Engineer: The target is a RelE/ParE family toxin from a type II toxin-antitoxin system of Gammaproteobacteria: MYEVKFSKKASKAYKKLPGDVRIRIDQKLNYLRNSPRGPDTKKLAGMQNAYRTRVGTYRIVYEIEDEKLIVWIVDVGHRSSIYQ

The starting binder is an antibody Fv: VH: QVQLVQSGAEVKKPGASVKVSCKASGYTFEHVLMHWVRQAPGQGLEWMGYIDADDGDTKYNEKFKGKATMTSDTSASTAYMELSSLRSDDTAVYYCARQLYFLRRLTYWGQGTTVTVSS VL: DIVMTQSPSTLSASVGDRVTITCKASQSVSTFLAWYQQKPGKAPKLLISDASTLQSGVPSRFSGSGSGTEFTLTISSLQPDDFATYFCQQAYSDPYTFGQGTKLEIK

This is the structural model for those sequences.
């Protein structure tokens, strides 16, 4: 099971999420602890170990550090504010 | 391996204040909410609020606004709760409990701090 | 505030019995419901999160179910170690209210 950690940018973005969106984001973040490379995950081109997953119109951008079992949340936000 | 250790029991007179500490060990003190929960003698659990260990932001149960003040010292991995203007009905065990940001549950609890307010 | 109401308030049962404790929310809390066990003089211990997720180290005889406004905690075969008070808590929105508790006593 992976530990989820937030960058400073991601932590700030997470705290600004609308309440209803945050509920669904929380569920996805918990899922990533067990399955960080699940079916609606996309590996980001040109980056090592960086991924994106979807929650409605919102996106979670993260990096996986397999040796330490850490998922680093790099950014969270609406798809219009995050590179797709 | 995560352990929350609270300060010792306190006996206070009405009108005094008390500051309870909760020190975390075993994991980093980042991306957590430190909750405080009250339990009066023979009673159930009552949520008081939390402090965000990353930035010091707080959320209080309205019932305890003006009574409780929550602070933290991230470098010491310690959360604090101060109770002011103590009354006899503030007599209770006060627990700290740790939540990771997105995990909506209180996974680790301190052993509790008994605060007794008697005249 | 979301009011959490547990039933029964006190439950007497024998070792080996199947027991069920219910928790009702005054409005939907989705699946954000946790169950805690508390023994006298001890801190609460998390048993179940997200209505049905058993915590590591908790015996498999404990299970949880429900969503929305009604939730249950079930102990399939009561053991002497299960003699305690049980609390539900909603973690959907602040204030994160607890139920009033259910004291499980051995007959």
């Amino acid at each position: 099971m992976y530990e989820v950690k937030f960058s400073k940018k991601a932590s700030k973005a997470y705290k600004k999420l609308p309440g209803d969106v945050r509920i669904r984001i929380d569920q996805k973040l918990n899922y990533l602890r067990n399955s960080p490379r699940g079916p609606d995950t996309k590996k980001l081109a040109g980056m090592q170990n960086a991924y994106r997953t979807r929650v409605g119109t919102y996106r979670i951008v993260y990096e996986i550090e397999d040796e330490k079992l850490i998922v680093w949340i790099v950014d969270v936000g609406h798809r219009s504010s995050i590179y797709q | 391996q995560v352990q929350l250790v609270q300060s010792g029991a306190e006996v206070k007179k009405p009108g005094a204040s008390v500051k309870v500490s909760c020190k975390a060990s075993g994991y980093t003190f980042e991306h957590v909410l430190m909750h405080w929960v009250r339990q009066a003698p023979g009673q159930g659990l009552e949520w008081m609020g939390y402090i965000d260990a990353d930035d010091g932001d707080t959320k209080y149960n309205e019932k305890f606004k003006g009574k409780a003040t929550m602070t933290s010292d991230t470098s010491a991995s310690t959360a604090y709760m101060e109770l002011s203007s103590l009354r006899s009905d503030d007599t209770a065990v006060y627990y700290c409990a740790r939540q990771l940001y997105f995990l909506r549950r209180l996974t680790y609890w301190g052993q509790g701090t008994t605060v007794t307010v008697s005249s | 505030d979301i009011v959490m109401t547990q039933s029964p308030s006190t439950l007497s049962a024998s070792v080996g019995d199947r027991v069920t404790i219910t928790c009702k929310a005054s409005q939907s809390v989705s699946t954000f419901l946790a169950w805690y066990q508390q023994k006298p003089g001890k801190a609460p211990k998390l048993l179940i999160s997200d209505a049905s997720t058993l915590q590591s180290g908790v015996p498999s005889r404990f299970s949880g179910s429900g969503s929305g406004t009604e939730f249950t905690l079930t102990i399939s075969s009561l053991q002497p170690d299960d003699f305690a008070t049980y609390f539900c808590q909603q973690a959907y929105s602040d204030p994160y209210t607890f139920g009033q508790g259910t004291k499980l006593e051995i007959k």

What does the site look like?

Analyst: With each chain numbered sequentially, it spans target strand residues E3 to F6 and helical residues S11, Y14, K15, R22, I23, D26, Q27, L29, N30 and R33. CDR-H3 covers the middle, CDR-H1 meets the strand, CDR-H2 faces K15, and VL rests on I23 and Q27. Every structure and binding effect here is computed rather than measured. Binder residues carry a VH or VL label, and unlabelled residues are the target's.

Engineer: The first trial is VH H31Q/Y101F/R105A with VL T31N. VH H31 lies against K5 and F6 and hydrogen-bonds to the F6 backbone, while VH Y101 touches F6, Y14 and K15, hydrogen-bonding to the last. VH R105 sits near R33, and VL T31 has no steady partner. How is the bound state affected?

Analyst: It is predicted to be destabilised, so the starting design remains the incumbent. The variant cannot be placed reliably on the target, leaving no contacts to explain the loss.

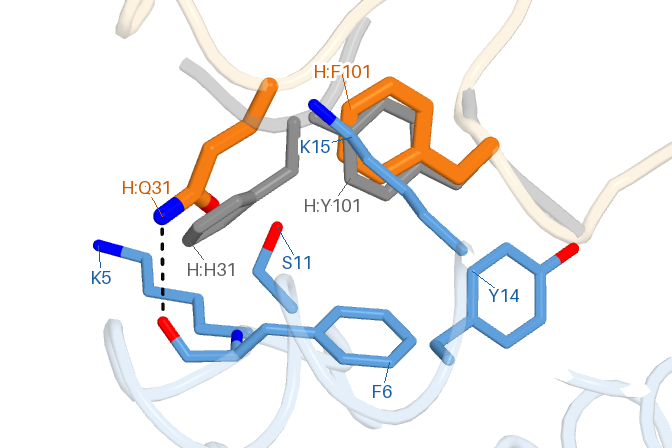
VH Y101F/H31Q near target K5, F6, Y14 and K15, with old side chains gray, new ones orange and target residues blue. In every panel, a dashed line is a polar contact in that particular model; the text counts only contacts that most of the models share.

Engineer: VH Y101R alone replaces that tyrosine against F6, Y14 and K15. Is binding lower or higher?

Analyst: Far higher in the prediction, and this becomes the incumbent. The arginine still packs against F6 and Y14 and hydrogen-bonds to S11. Salt bridges also appear from VH E30 to K5 and VH D57 to K15. Its long stem probably suits the aromatic surface while its polar tip reaches the serine.

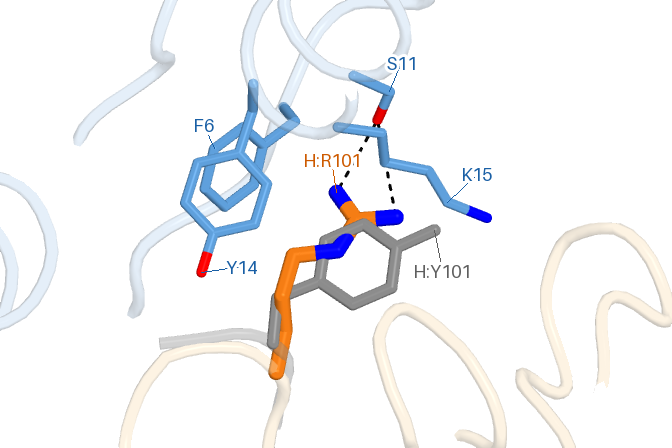
VH Y101R beside target F6, S11, Y14 and K15.

Engineer: VH R104 rests on I23 and forms a salt bridge with D26. Would swapping the incumbent for VH R104K improve our hit?

Analyst: No, a large predicted setback. Lysine only grazes D26, and the I23 packing is gone. Positive charge alone seems insufficient, perhaps because arginine's longer reach and flat guanidinium serve both contacts at once.

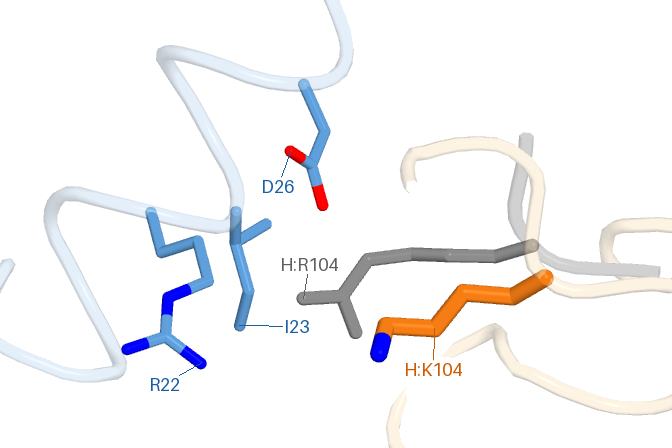
VH R104K beside target R22, I23 and D26.

Engineer: Suppose VH H31Q/L100Q/R101W/R105A were present. That replaces the histidine on K5 and F6, a leucine with no steady contact, the arginine on F6, S11 and Y14, and the arginine near R33. Would the binder be poorer?

Analyst: Yes, it is predicted to be. VH Q31 hydrogen-bonds to the F6 backbone and S11, VH Q100 brushes E3 and V4, and VH A105 has no stable contact. VH W101 spreads over F6, S11, Y14 and K15, but the salt bridges from VH E30 and VH D57 disappear. Their loss may outweigh the added packing, though no single mutation can be blamed.

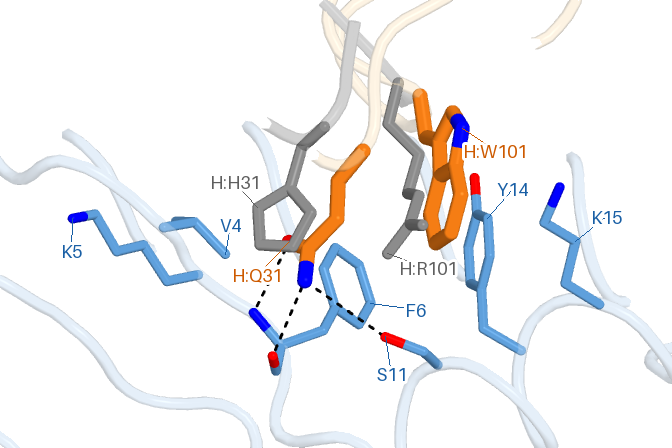
VH R101W/H31Q beside target K5, F6, S11, Y14 and K15.

Engineer: VH F102 sits among V4, F6, D26, L29, N30 and R33. How would you characterise the impact of VH F102R on the bound state?

Analyst: It is strongly destabilised in the model, and no dependable pose emerges. The likely trouble is putting a charge into a largely hydrophobic pocket between strand and helix, next to the positive R33.

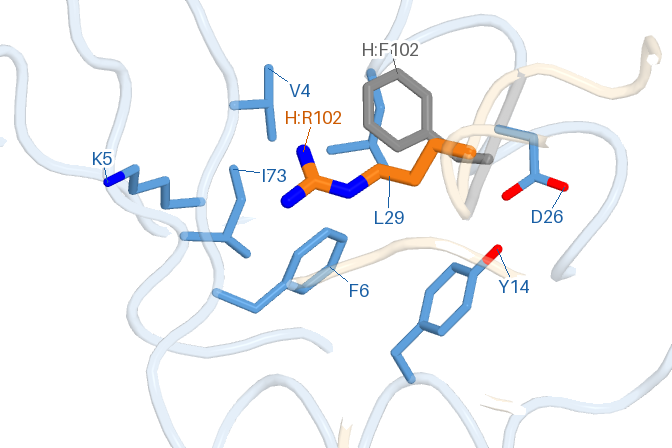
VH F102R laid onto the incumbent's pose, near target V4, F6, D26 and L29.

Engineer: VH H31N changes the histidine that lies along K5 and F6 and bonds to the F6 backbone. Does binding go down or up?

Analyst: Predicted binding goes down. Asparagine only skims V4, K5 and F6, and the hydrogen bond is lost. It is probably too short to hold the strand.

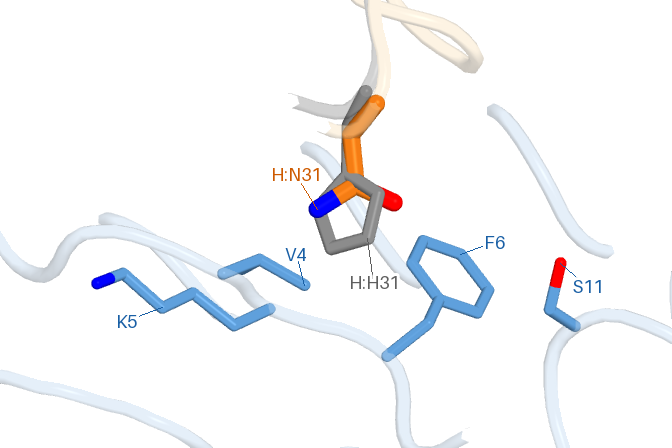
VH H31N beside target V4, K5, F6 and S11.

Engineer: Take VH H31Q/D57E/L100K with VL A91G. VH H31 holds K5 and F6, VH D57 pairs with K15, and neither VH L100 nor VL A91 has a steady target contact. Would this variant improve on the incumbent?

Analyst: Yes, a predicted improvement, and all these mutations carry forward. VH Q31 preserves the histidine's packing and backbone bond, VH E57 keeps the salt bridge, and VL G91 stays out of contact. VH K100 adds a hydrogen bond to the V4 backbone. A firmer grip on the strand is a plausible reason, but the trial does not isolate it.

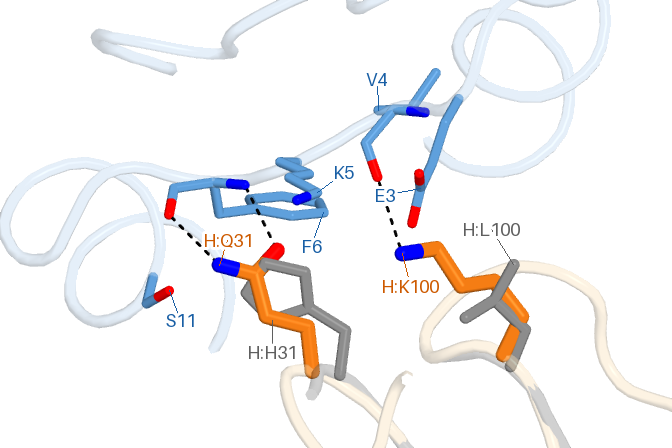
VH H31Q/L100K beside target E3, V4, K5 and F6.

Engineer: VH D55 forms a salt bridge with K15. With VH D55E, would we have a poorer binder?

Analyst: Yes, a poorer one by prediction. Glutamate keeps the bridge and adds packing against K15, but that lysine now lies close to VH R101. Repulsion between those positive charges may explain the cost.

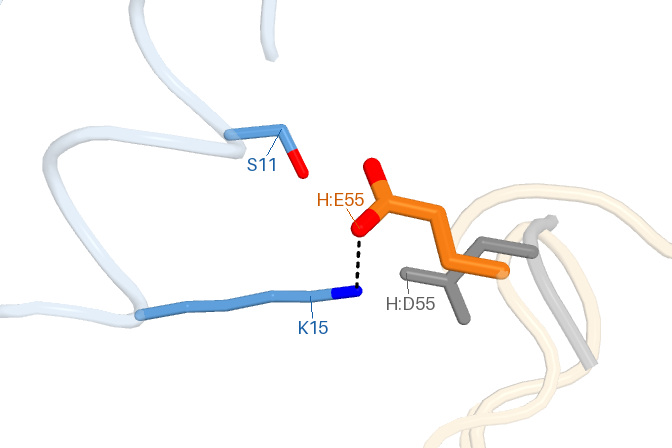
VH D55E beside target S11 and K15.

Engineer: Its neighbour VH D54 makes no lasting contact. What does VH D54E do to the bound state?

Analyst: Its computed stability is essentially unaltered, so the incumbent stays. The longer side chain hydrogen-bonds to S11, and VL S30 bonds to Q27, while VH Q31 loses its packing on K5. These changes may cancel out.

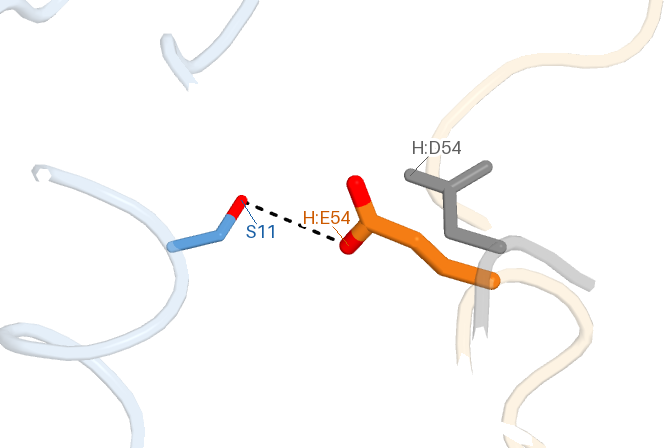
VH D54E beside target S11.

Engineer: VH L103 leans on N30 and R33, VL F32 covers I23 and Q27, and VL D50 just reaches N30. Is binding lower or higher after VH L103E with VL F32E/D50Q?

Analyst: Much lower, as modelled. VH E103 forms a salt bridge with R33, VL E32 hydrogen-bonds to Q27, and VL Q50 settles against N30. However, the leucine and phenylalanine packing is gone, and VH R101 comes off F6. New polar bonds, which compete with water, apparently cannot repay the lost nonpolar contact.

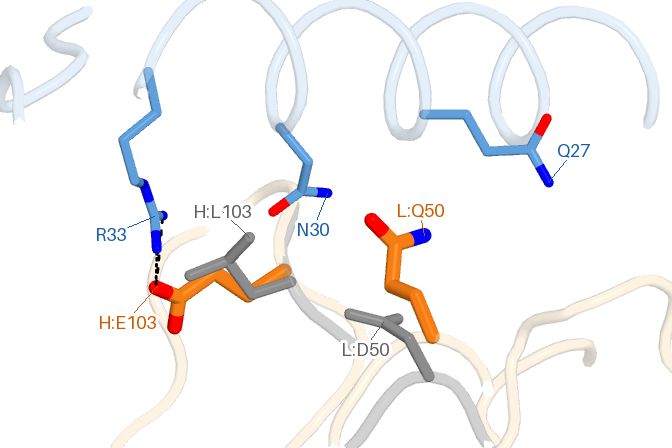
VH L103E and VL D50Q beside target Q27, N30 and R33.

Engineer: VH D55 pairs with K15, VH R101 engages F6, S11 and Y14, and VH R104 holds I23 and D26, close to R22. Would moving to VH D55E/R101L/R104Y improve our hit?

Analyst: No, the prediction is a major setback, with no trustworthy placement. Losing the arginines' bonds to S11 and D26 is a likely cause, and VH D55E is already unfavourable alone, but their shares cannot be separated.

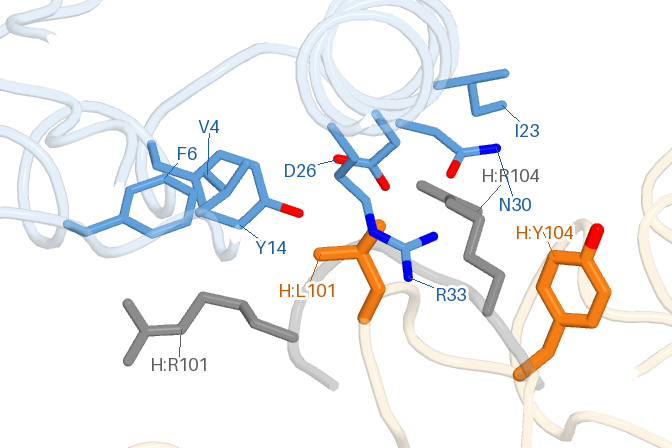
VH R101L/R104Y laid onto the incumbent's pose, near target F6, Y14, I23 and D26.

Engineer: Suppose VH R101G removed the side chain that meets F6, S11 and Y14. Would the binder become poorer?

Analyst: Yes, it is expected to be far poorer, and its pose is uncertain. Glycine can supply neither the packing nor the reach to S11, and it may also loosen CDR-H3.

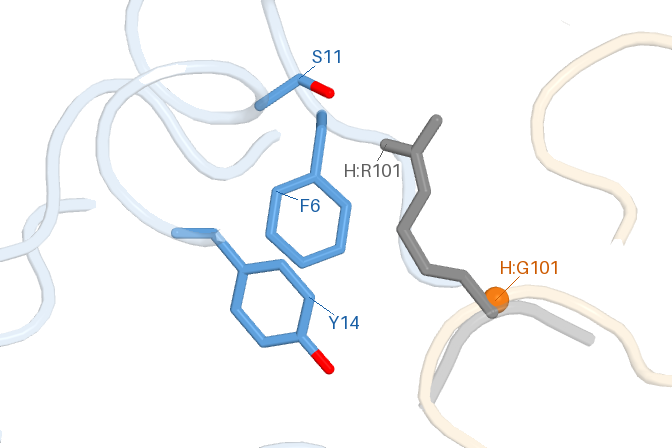
VH R101G beside target F6, S11 and Y14.

Engineer: Consider VH E30D/D54E with VL T31N. VH E30 bridges to K5, VH D54 has no steady partner, and VL T31 grazes Q27. How does the bound state respond?

Analyst: It is predicted to be stabilised, making this the incumbent. VH D30 gives up the K5 bridge, VH E54 hydrogen-bonds to S11, and VL N31 still only grazes Q27. VL D50 gains a hydrogen bond to N30, while VH R101 ends up near K15. The contacts do not clearly explain the gain, especially as VH D54E alone is about neutral.

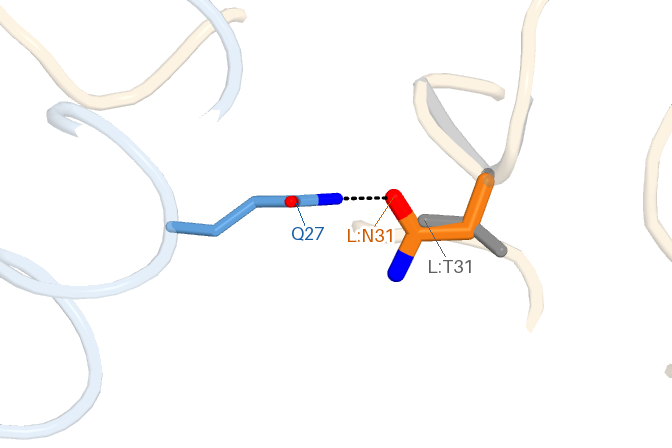
VL T31N beside target Q27.

Engineer: VH F102 fills the pocket by V4, F6 and L29, VH R104 holds I23 and D26, VH R105 is near R33, and VL D50 bonds to N30. Is binding lower or higher after VH F102H/R104F/R105D with VL D50S?

Analyst: Far lower by prediction, with no reliable bound arrangement. An acid near R33 could relieve repulsion, but any benefit is probably overwhelmed by a more polar ring in the pocket and the loss of the D26 salt bridge.

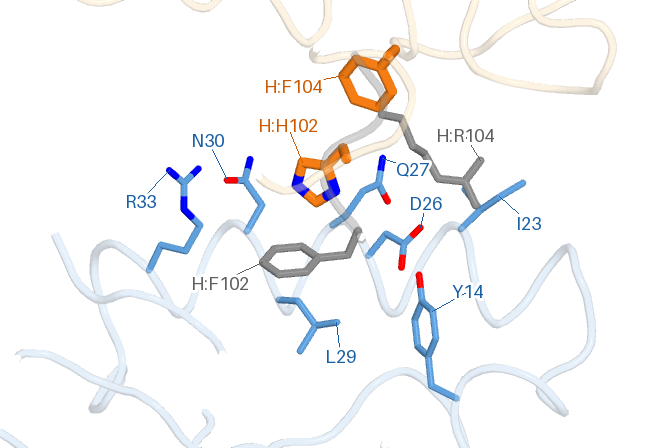
VH F102H/R104F laid onto the incumbent's pose, near target I23, D26, L29, N30 and R33.

Engineer: VH D52 pairs with K15, VH R101 meets F6, S11 and Y14, and VL F32 covers I23 and Q27. Would swapping to VH D52Y/R101I with VL F32W be an improvement?

Analyst: No, a predicted setback. VH Y52 lies against K15 without a salt bridge, VH I101 keeps F6 and Y14, and VL W32 shifts to D26 and Q27. Neither VH I101 nor VH E54 bonds to S11. This suggests that packing cannot replace the polar contacts around S11 and K15, though the mutations are not tested separately.

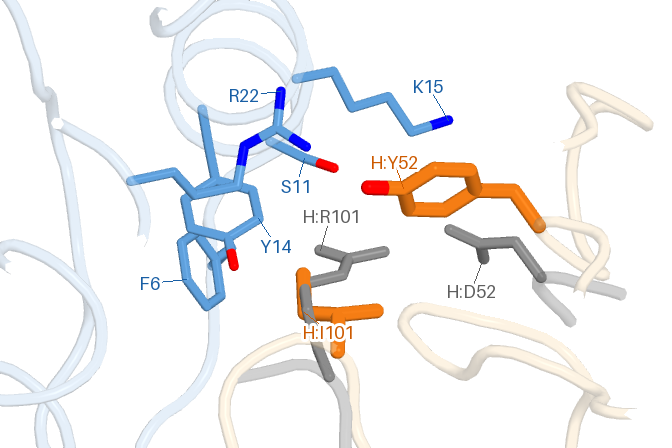
VH R101I/D52Y beside target F6, S11, Y14 and K15.

Engineer: Suppose VH F102W enlarged the ring that sits among V4, F6, D26, L29, N30 and R33. Would that make a poorer binder?

Analyst: Yes, a much poorer one in the model. Tryptophan keeps most of those neighbours but loses D26. VH K100 also loses its bond to V4, VH R101 its packing on F6, and VH L103 its contact with N30. The bigger ring seems to push the surrounding loop out of position.

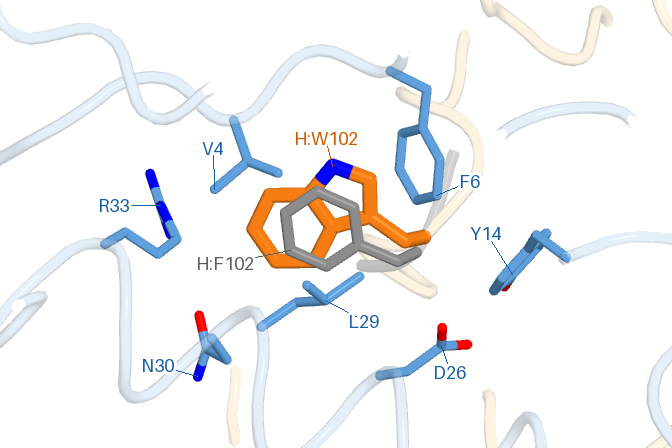
VH F102W beside target V4, F6, D26, L29, N30 and R33.

Engineer: Which design comes out best overall?

Analyst: The one carrying VH E30D/H31Q/D54E/D57E/L100K/Y101R and VL T31N/A91G. It is predicted to bind far better than the start, with a confidently modelled interface. Its sequence is: VH: QVQLVQSGAEVKKPGASVKVSCKASGYTFDQVLMHWVRQAPGQGLEWMGYIDAEDGETKYNEKFKGKATMTSDTSASTAYMELSSLRSDDTAVYYCARQKRFLRRLTYWGQGTTVTVSS VL: DIVMTQSPSTLSASVGDRVTITCKASQSVSNFLAWYQQKPGKAPKLLISDASTLQSGVPSRFSGSGSGTEFTLTISSLQPDDFATYFCQQGYSDPYTFGQGTKLEIK

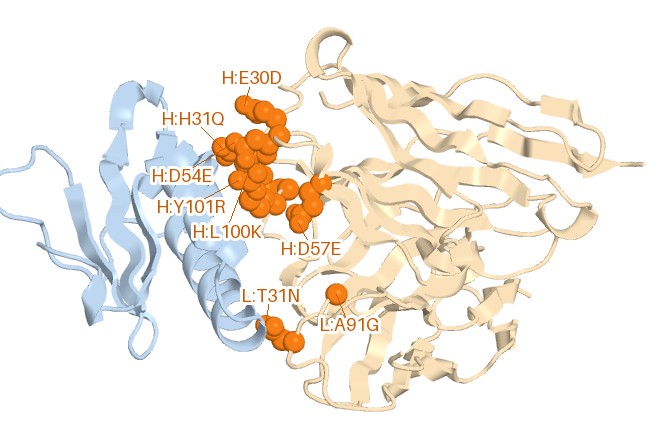
The whole final complex, with the target pale blue, the binder pale orange and side chains that differ from the start as orange spheres.

Engineer: What does this target want from a binder?

Analyst: The predictions favour a closely fitted CDR-H3. They prefer arginine at VH 101 to span F6, Y14 and S11, the only mutation that gives a gain by itself. They also prefer phenylalanine at VH 102 for the pocket between strand and helix, and arginine at VH 104 for I23 and D26.

Around that core, mostly on the evidence of combined mutations, they favour polar side chains long enough to reach the strand backbone, such as VH Q31 and VH K100. Acids at VH 52, 55 and 57 suit K15, with aspartate preferred at VH 55. Nonpolar packing from VH L103 and VL F32 suits the helix running from I23 to R33.

They argue against charge or extra bulk at VH 102, glycine at VH 101, and trading the helix packing for polar bonds. Even mild-looking mutations such as VH R104K, VH H31N and VH D55E lower predicted binding, so length and shape need as much care as charge.